# Redesigning a nanobody against a DUF5659 protein

A phenylalanine near the end of the target chain was the landmark of this site, projecting from a helix into a cluster of nanobody side chains. The target was a DUF5659 domain-containing protein from unclassified Candidatus Omnitrophota, possibly just one domain of it. Every structure here, and every gain, loss or tie, was computed rather than measured.

Target sequence: MNNSTYSTNDLWLSAFLKAKGLKIIRVEGNNRRAVFVFEDTSNRKELIEEFYNNGSVGVTLIKNAMADLKSAIFNME

Starting nanobody (VHH): QVQLQESGGGLVQPGGSLRLSCTASESIDDLIYVGWYRQISGKERELVARILAVGDKADYSDSVKGRFTITRDNTKNTVYLQMNSLKRGDTAVYYCNALTFEDGELENIWGQGTQVTVSS

Modelled complex:
């Protein structure tokens, strides 16, 4: 049931991964730091490579992912 | 770094209204949230209201709910605090605040503060 996790502190990479379908488990941190923790997938490395090589994602998907991540940080406090 | 410029403070009678403005030097789309804190003389700085930089989520302190409204205009990089039904207890220095996030680090940015005085 439990897969390994992947964590990153990069907001835009996190938004891309979320928009591509990786499921965020939680945001970890405190009032000075935040890290996004994802349920890992077999294609995660390929997606990261895509991100750094002019990858494609739906505009609405990444816009919504970004809003969700910012809301998660907002709610941490 | 992002700078915040406040305006709109002043002297007002009880029951009156003021509107505070806070303009960011960069796009507020790049921020997590923007909000207002206040410092009543002799007390610690306290949250008044904050609004998510994208979307419609806002938080208010219990002491201002129903009287104050926070809004934003991303095209002007400005957040507004409409303060209605002002009471003497609202007298304070009001600070604009923004939360940024970059490379895992959260940073609070503060304006210089604007005085609001409610007195007859």
């Amino acid at each position: 049931m439990n897969n390994s996790t992947y964590s990153t502190n990069d907001l835009w990479l996190s938004a891309f991964l979320k928009a591509k379908g990786l499921k965020i488990i939680r945001v970890e941190g405190n009032n000075r730091r935040a890290v996004f923790v994802f349920e890992d997938t077999s294609n995660r490395k390929e997606l990261i490579e895509e991100f750094y090589n002019n990858g494609s994602v739906g505009v609405t998907l990444i816009k919504n992912a970004m809003a969700d991540l910012k809301s998660a940080i907002f709610n941490m406090e | 770094q992002v700078q915040l410029q406040e305006s709109g403070g002043g002297l007002v009678q009880p029951g009156g209204s003021l509107r505070l403005s806070c303009t960011a030097s960069e796009s507020i789309d790049d921020l997590i949230y923007v909000g207002w804190y206040r410092q009543i003389s002799g007390k610690e700085r306290e949250l008044v209201a904050r609004i998510l930089a994208v979307g419609d989520k806002a938080d208010y302190s219990d002491s201002v709910k129903g009287r104050f409204t926070i809004t934003r205009d991303n095209t002007k990089n400005t957040v507004y605090l409409q303060m209605n039904s002002l009471k003497r207890g609202d007298t304070a220095v009001y600070y604009c605040n923004a939360l940024t996030f970059e490379d895992g680090e959260l940073e609070n940015i503060w304006g210089q503060g604007t005085q609001v005085t409610v007195s007859s």

Numbering runs sequentially along each chain, with no antibody scheme. At the start, binder Y33, R50, L52, K57 and D59 surrounded that phenylalanine, target F74, while Y33 and R50 also bonded to target E77. The third binding loop, CDR3, lay against target N9, L11 and the stretch from N31 to F36. Each variant was built on the working design, meaning the best binder so far, and its replacements were kept only if it did better.

1. Given G104T+E105Y, the model expected diminished binding. In CDR3, G104 had made backbone hydrogen bonds with target N9 and A34, and E105 a salt bridge with target R33. Threonine merely rested against N9, tyrosine grazed target R32, and bonds to target E77 disappeared elsewhere. A branched side chain may have prevented the close approach that glycine allowed, though the lost charge pair could also have mattered.

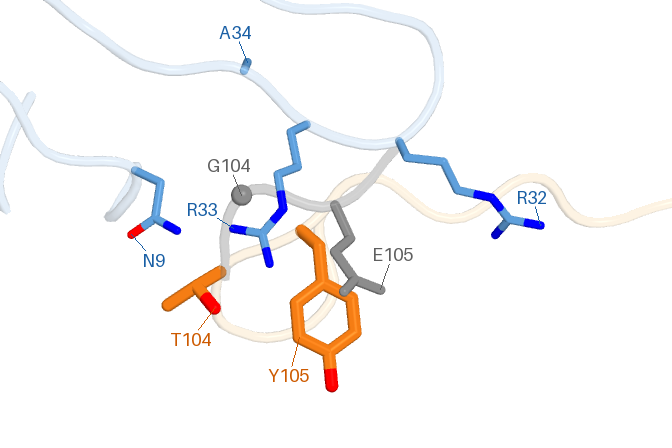
G104T+E105Y, with old side chains in gray, new ones in orange, and target N9, R32, R33 and A34 in blue. Here and below, any dashes link polar atoms that lie close in one sampled model; only those that persist from model to model count as bonds in the text.

2. Binding was examined for K57R+G104N, and the prediction was a large loss relative to the starting design. In CDR2, arginine kept the contact with target F74 and added a hydrogen bond to target N75. Asparagine touched target N9 but gave up glycine's backbone bonds, and binder L31, Y33 and D103 lost hydrogen bonds too. Those losses probably outweighed the addition.

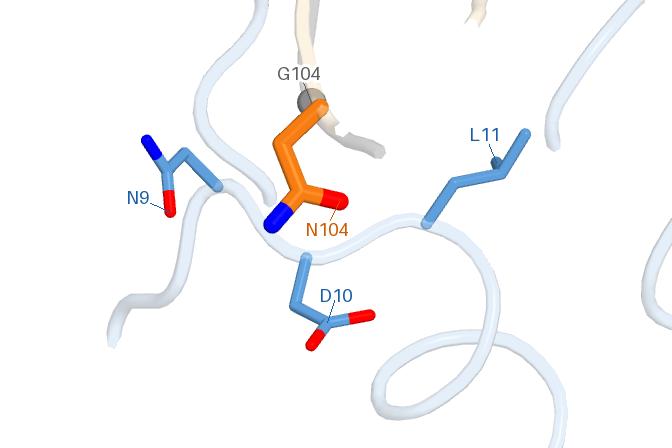
G104N near target N9, D10 and L11, with the old binder laid onto the new pose.

3. With L99R+F101Y made, binding was predicted to be better. In CDR3, L99 had hardly reached the target, whereas arginine formed a salt bridge with target E77 and a hydrogen bond to the backbone of target N31. Binder R50 traded its own salt bridge for a bond to the E77 backbone. Tyrosine kept phenylalanine's packing against target L11, A34 and F36, though not I73, and added hydrogen bonds to the backbone of target N9 and A34. Its hydroxyl plausibly suited the polar rim of this hydrophobic patch. Both replacements entered the working design.

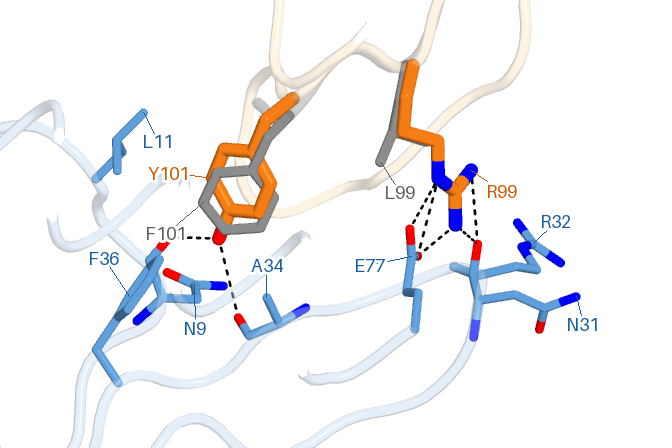
L99R+F101Y among target N9, L11, N31, A34, F36 and E77.

4. The takeaway for Y101F+G104P was that predicted binding deteriorated. Removing the hydroxyl removed the hydrogen bonds to target N9 and A34, leaving the ring against target L11 and F36. Binder G104 by now only skimmed the target, as did proline, whose rigidity may have strained the loop. Some CDR2 contacts also slipped away.

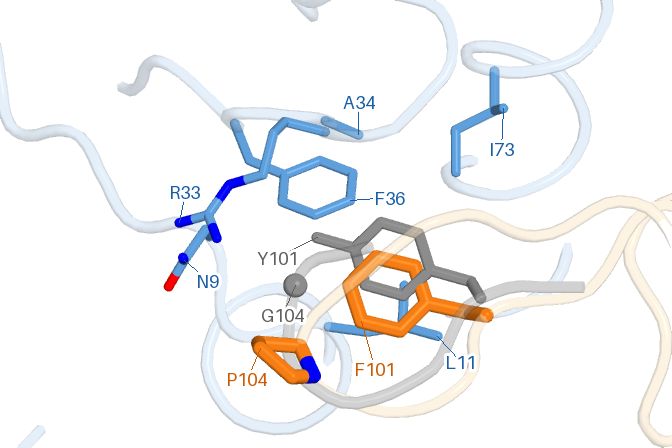
Y101F+G104P beside target N9, L11, R33, A34 and F36.

5. Here D30E+Y101K sharply lowered predicted binding. At CDR1 position 30, either acid only brushed target K70. Lysine at 101 still bonded to the backbone of target N9 and touched target L11, but lost target A34 and F36. A flexible, charged chain was probably a poor substitute for a ring on this hydrophobic surface.

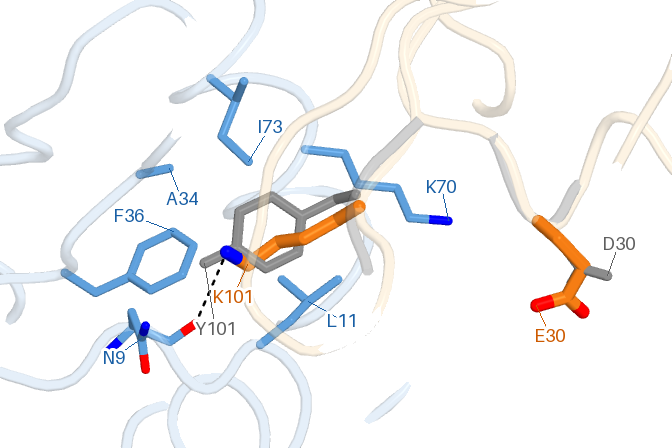
D30E+Y101K with target N9, L11, A34, F36 and K70.

6. G104N+N108R left the binder's modelled hold on the target tighter. Asparagine settled against target N9 and D10, and CDR3 position 108, previously without a steady partner, gained a salt bridge to target E77. Binder R99 added a hydrogen bond to target N31, although CDR2 lost some packing. G104N had fared badly in variant 2, but there it had a different companion, and glycine still had backbone bonds to lose. Both replacements joined the working design.

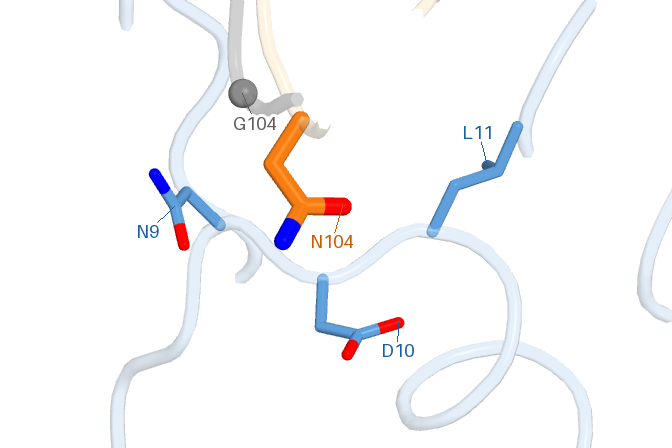
G104N beside target N9, D10 and L11.

7. Given D30F+Y101D, the model expected weaker binding than the updated working design. Phenylalanine at 30 made no more of target K70 than aspartate had. At 101, the short acid kept only target L11, surrendering tyrosine's hydrogen bonds and its packing against target A34 and F36. That seemed the likelier cost, but the replacements were not separated.

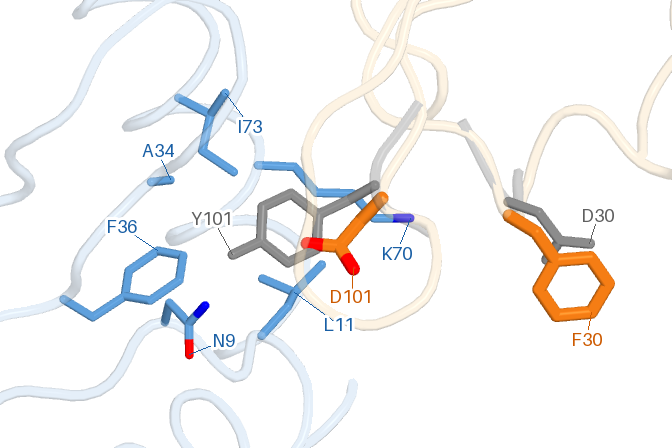
D30F+Y101D with target N9, L11, A34, F36 and K70.

8. Binding was examined for R50K+Y101D, and the computed result was rough parity with the working design, which stayed in place. In CDR2, lysine reproduced arginine's packing against target F74 and its bonds to the backbone of target F74 and E77. Aspartate again retained only target L11, while a backbone bond to target K70 shifted from binder D29 to D30. The contacts did not explain why losing tyrosine was tolerated here.

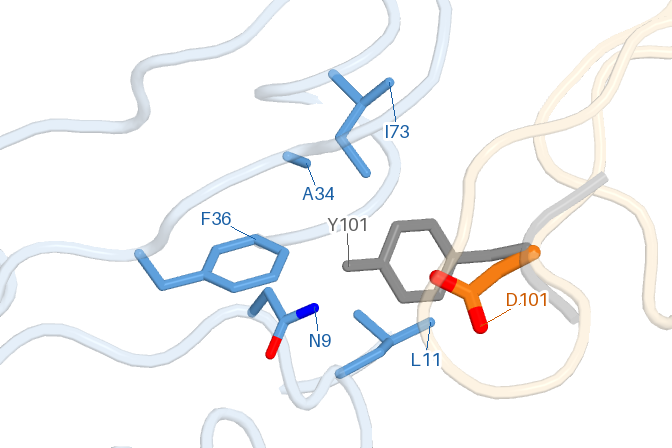
Y101D among target N9, L11, A34, F36 and I73.

9. With L52V+L106Y made, binding was predicted to be poorer. The shorter valine in CDR2 kept target F74 but lost target S71. In CDR3, tyrosine preserved leucine's contacts with target R32, R33 and A34 and reached target N31 and I73 as well. Other contacts appeared, yet binder R99 lost its hydrogen bonds to N31, perhaps crowded out by the ring.

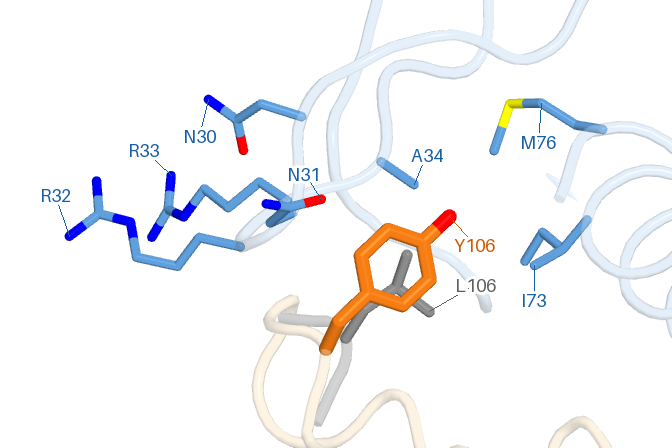
L106Y alongside target N31, R32, R33, A34 and I73.

10. The takeaway for Y33F+R108G was that predicted binding deteriorated greatly. Y33 in CDR1 had offered target E77 a hydrogen bond, and R108 a salt bridge, and neither new residue had a side chain able to do so. The variant could not be placed reliably on the target, so its contacts were unknown, and blaming lost support for E77 remained an inference.

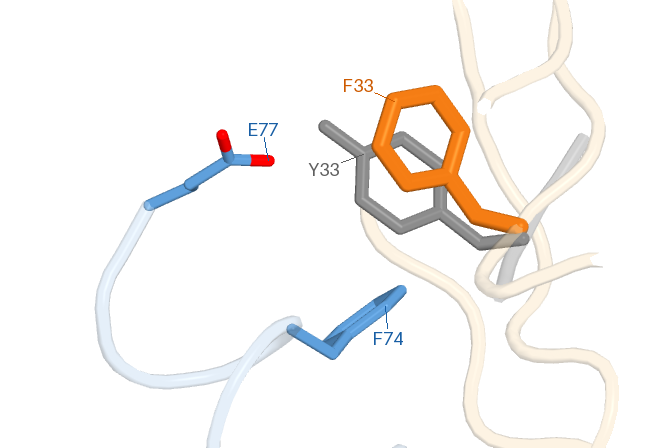
Y33F near target F74 and E77, with the variant laid onto the earlier design's pose.

11. Here N104D+R108E lowered predicted binding by a wide margin. Aspartate still lay against target N9 and D10, but now put a negative charge beside that of D10. Glutamate at 108 lost the salt bridge to target E77 and scarcely met target N31. Both replacements brought acids to positions that had faced target acids, making repulsion a reasonable explanation.

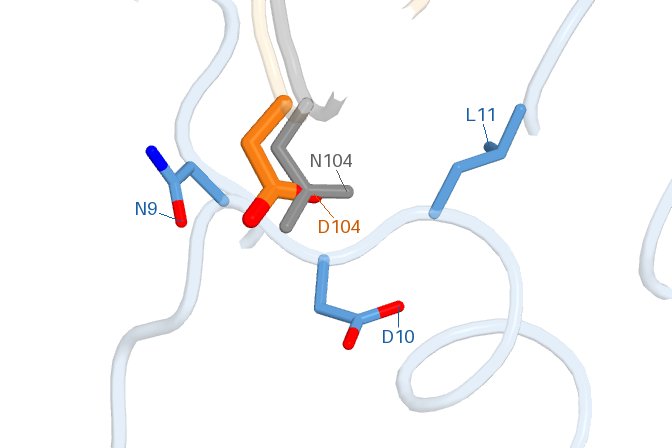
N104D beside target N9, D10 and L11.

12. I51Q+L106A left the modelled hold far looser. Alanine kept the backbone bond and packing with target R32 but no longer reached target R33 or A34, and binder Y101 lost target F36. Leucine's bulk may have helped seat the loop. CDR2 position 51 had only glancing contact with target F74 either way, though glutamine could have disturbed the nanobody's own packing.

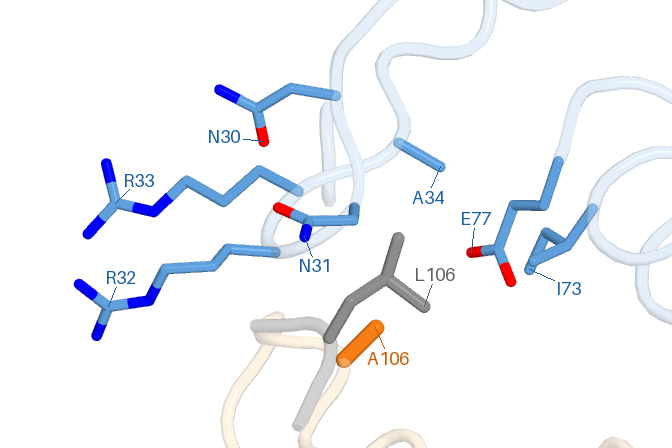
L106A alongside target N31, R32, R33 and A34.

13. Given Y33F+N104R, the model expected greatly diminished binding. Arginine kept asparagine's contacts and added a salt bridge to target D10. Phenylalanine lay against target F74 and E77 but could not hydrogen-bond to the latter, and binder Y101 lost target F36. Together with variant 10, this suggested that the Y33 hydroxyl mattered, although Y33F was never tried alone.

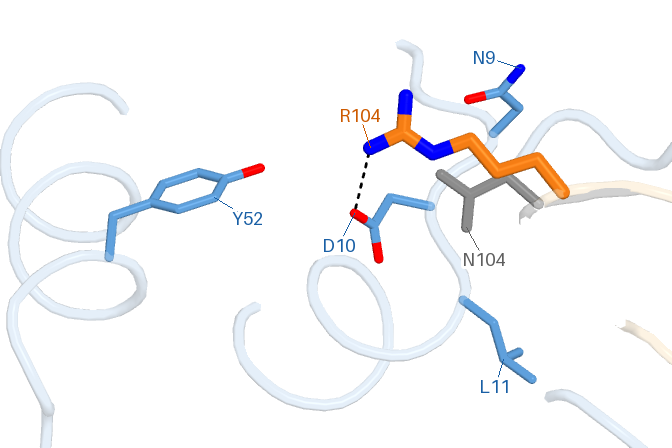
N104R with target N9, D10, L11 and Y52.

14. Binding was examined for N104D+L106A, and the prediction was a large loss. Position 104 no longer held target N9 or D10, while position 106 lost its packing and even its backbone bond to target R32. Repulsion from D10 and a smaller side chain at 106 may together have loosened this stretch of CDR3.

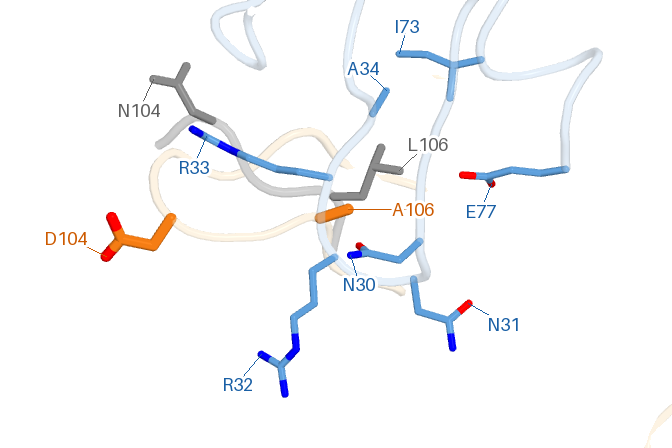
N104D+L106A with target N31, R32, R33, A34 and I73.

15. With D29W+R50V made, binding was expected to be poorer. In CDR1, tryptophan retained the backbone bond to target K70 and spread onto target W12, K63 and M66. Valine still touched target F74 but could not bond to the backbone of target F74 and E77, and binder L52 lost F74. The added surface apparently failed to repay these central losses.

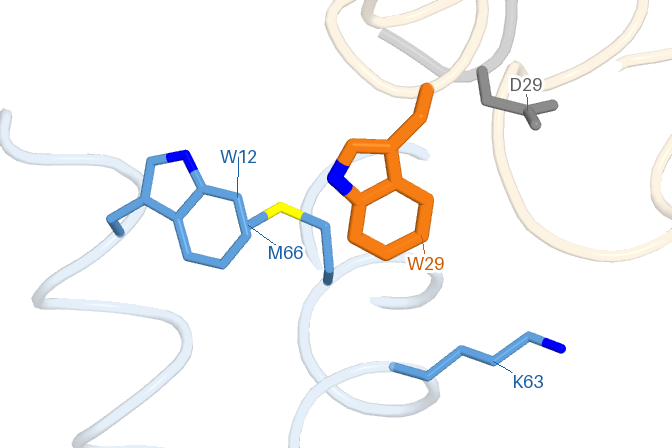
D29W beside target W12, K63 and M66.

16. The takeaway for D59T+L106P was that computed binding deteriorated severely. D59 in CDR2 had rested against target F74, and L106 had paired its backbone with target R32. No trustworthy arrangement of the complex emerged, so new contacts could not be read. Proline lacks a backbone NH and restricts loop shape, which may have prevented that pairing.

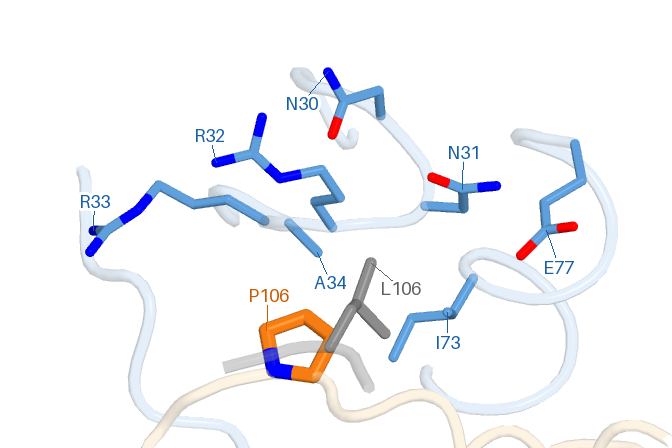
L106P with target N31, R32, R33 and A34.

17. Here Y101F+N104S lowered predicted binding. Phenylalanine preserved the packing against target L11, A34 and F36 but lost the bonds to the backbone of target N9 and A34. Serine made its own hydrogen bond to N9 while letting go of target D10. As in variant 4, the missing hydroxyl was a plausible cost, but position 104 had changed too.

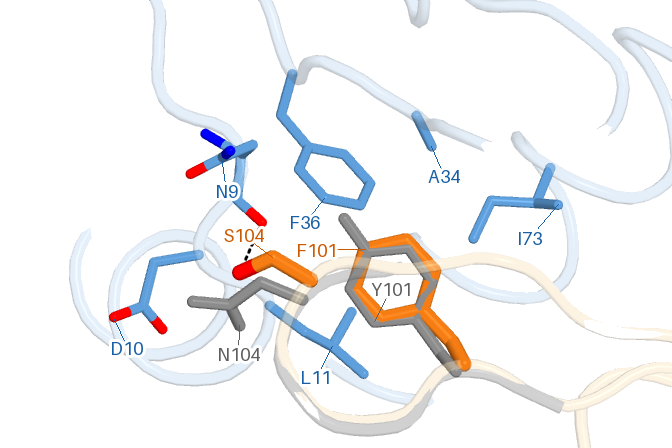
Y101F+N104S among target N9, D10, L11, A34 and F36.

The best design overall was variant 6, carrying L99R+F101Y+G104N+N108R, all in CDR3. It was predicted to bind far better than the start, and its interface was modelled with confidence.

Final nanobody: QVQLQESGGGLVQPGGSLRLSCTASESIDDLIYVGWYRQISGKERELVARILAVGDKADYSDSVKGRFTITRDNTKNTVYLQMNSLKRGDTAVYYCNARTYEDNELERIWGQGTQVTVSS

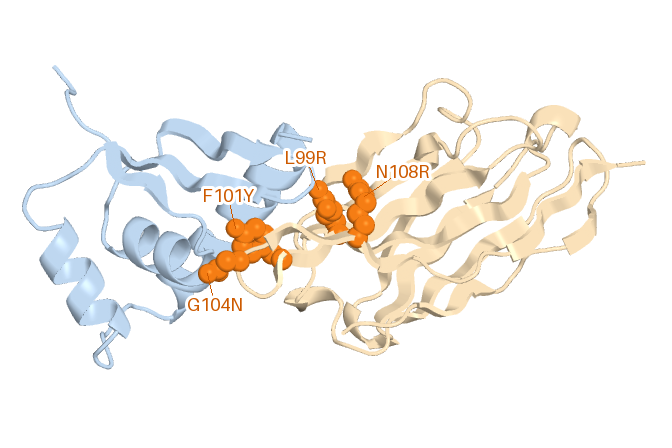
The whole final complex, with the target in pale blue, the binder in pale orange and side chains that differ from the start as orange spheres.

The predictions favored a binder that enclosed target F74 and supplied target E77 with hydrogen-bond donors and positive charge. Binder Y33, R50, L52, K57 and D59 formed the enclosure, while Y33, R99 and R108 engaged E77. Position 50 appeared to suit a long, basic side chain, arginine or lysine, able to reach the target backbone. Nearby, binder D29, L31 and I32 held target K70.

Along the rest of CDR3, the predictions favored tyrosine at 101, combining hydrophobic packing with bonds to the target backbone, although one aspartate variant held level. They also favored neutral asparagine at 104, in the company of the other retained replacements, and leucine at 106 against target R32, R33 and A34.

Because replacements came in pairs, the warnings were inferences too. The predictions argued against acids at binder positions 104 and 108, removing the hydroxyl from Y33 or Y101, putting alanine or proline at 106, and trading established hydrogen bonds for extra hydrophobic contact.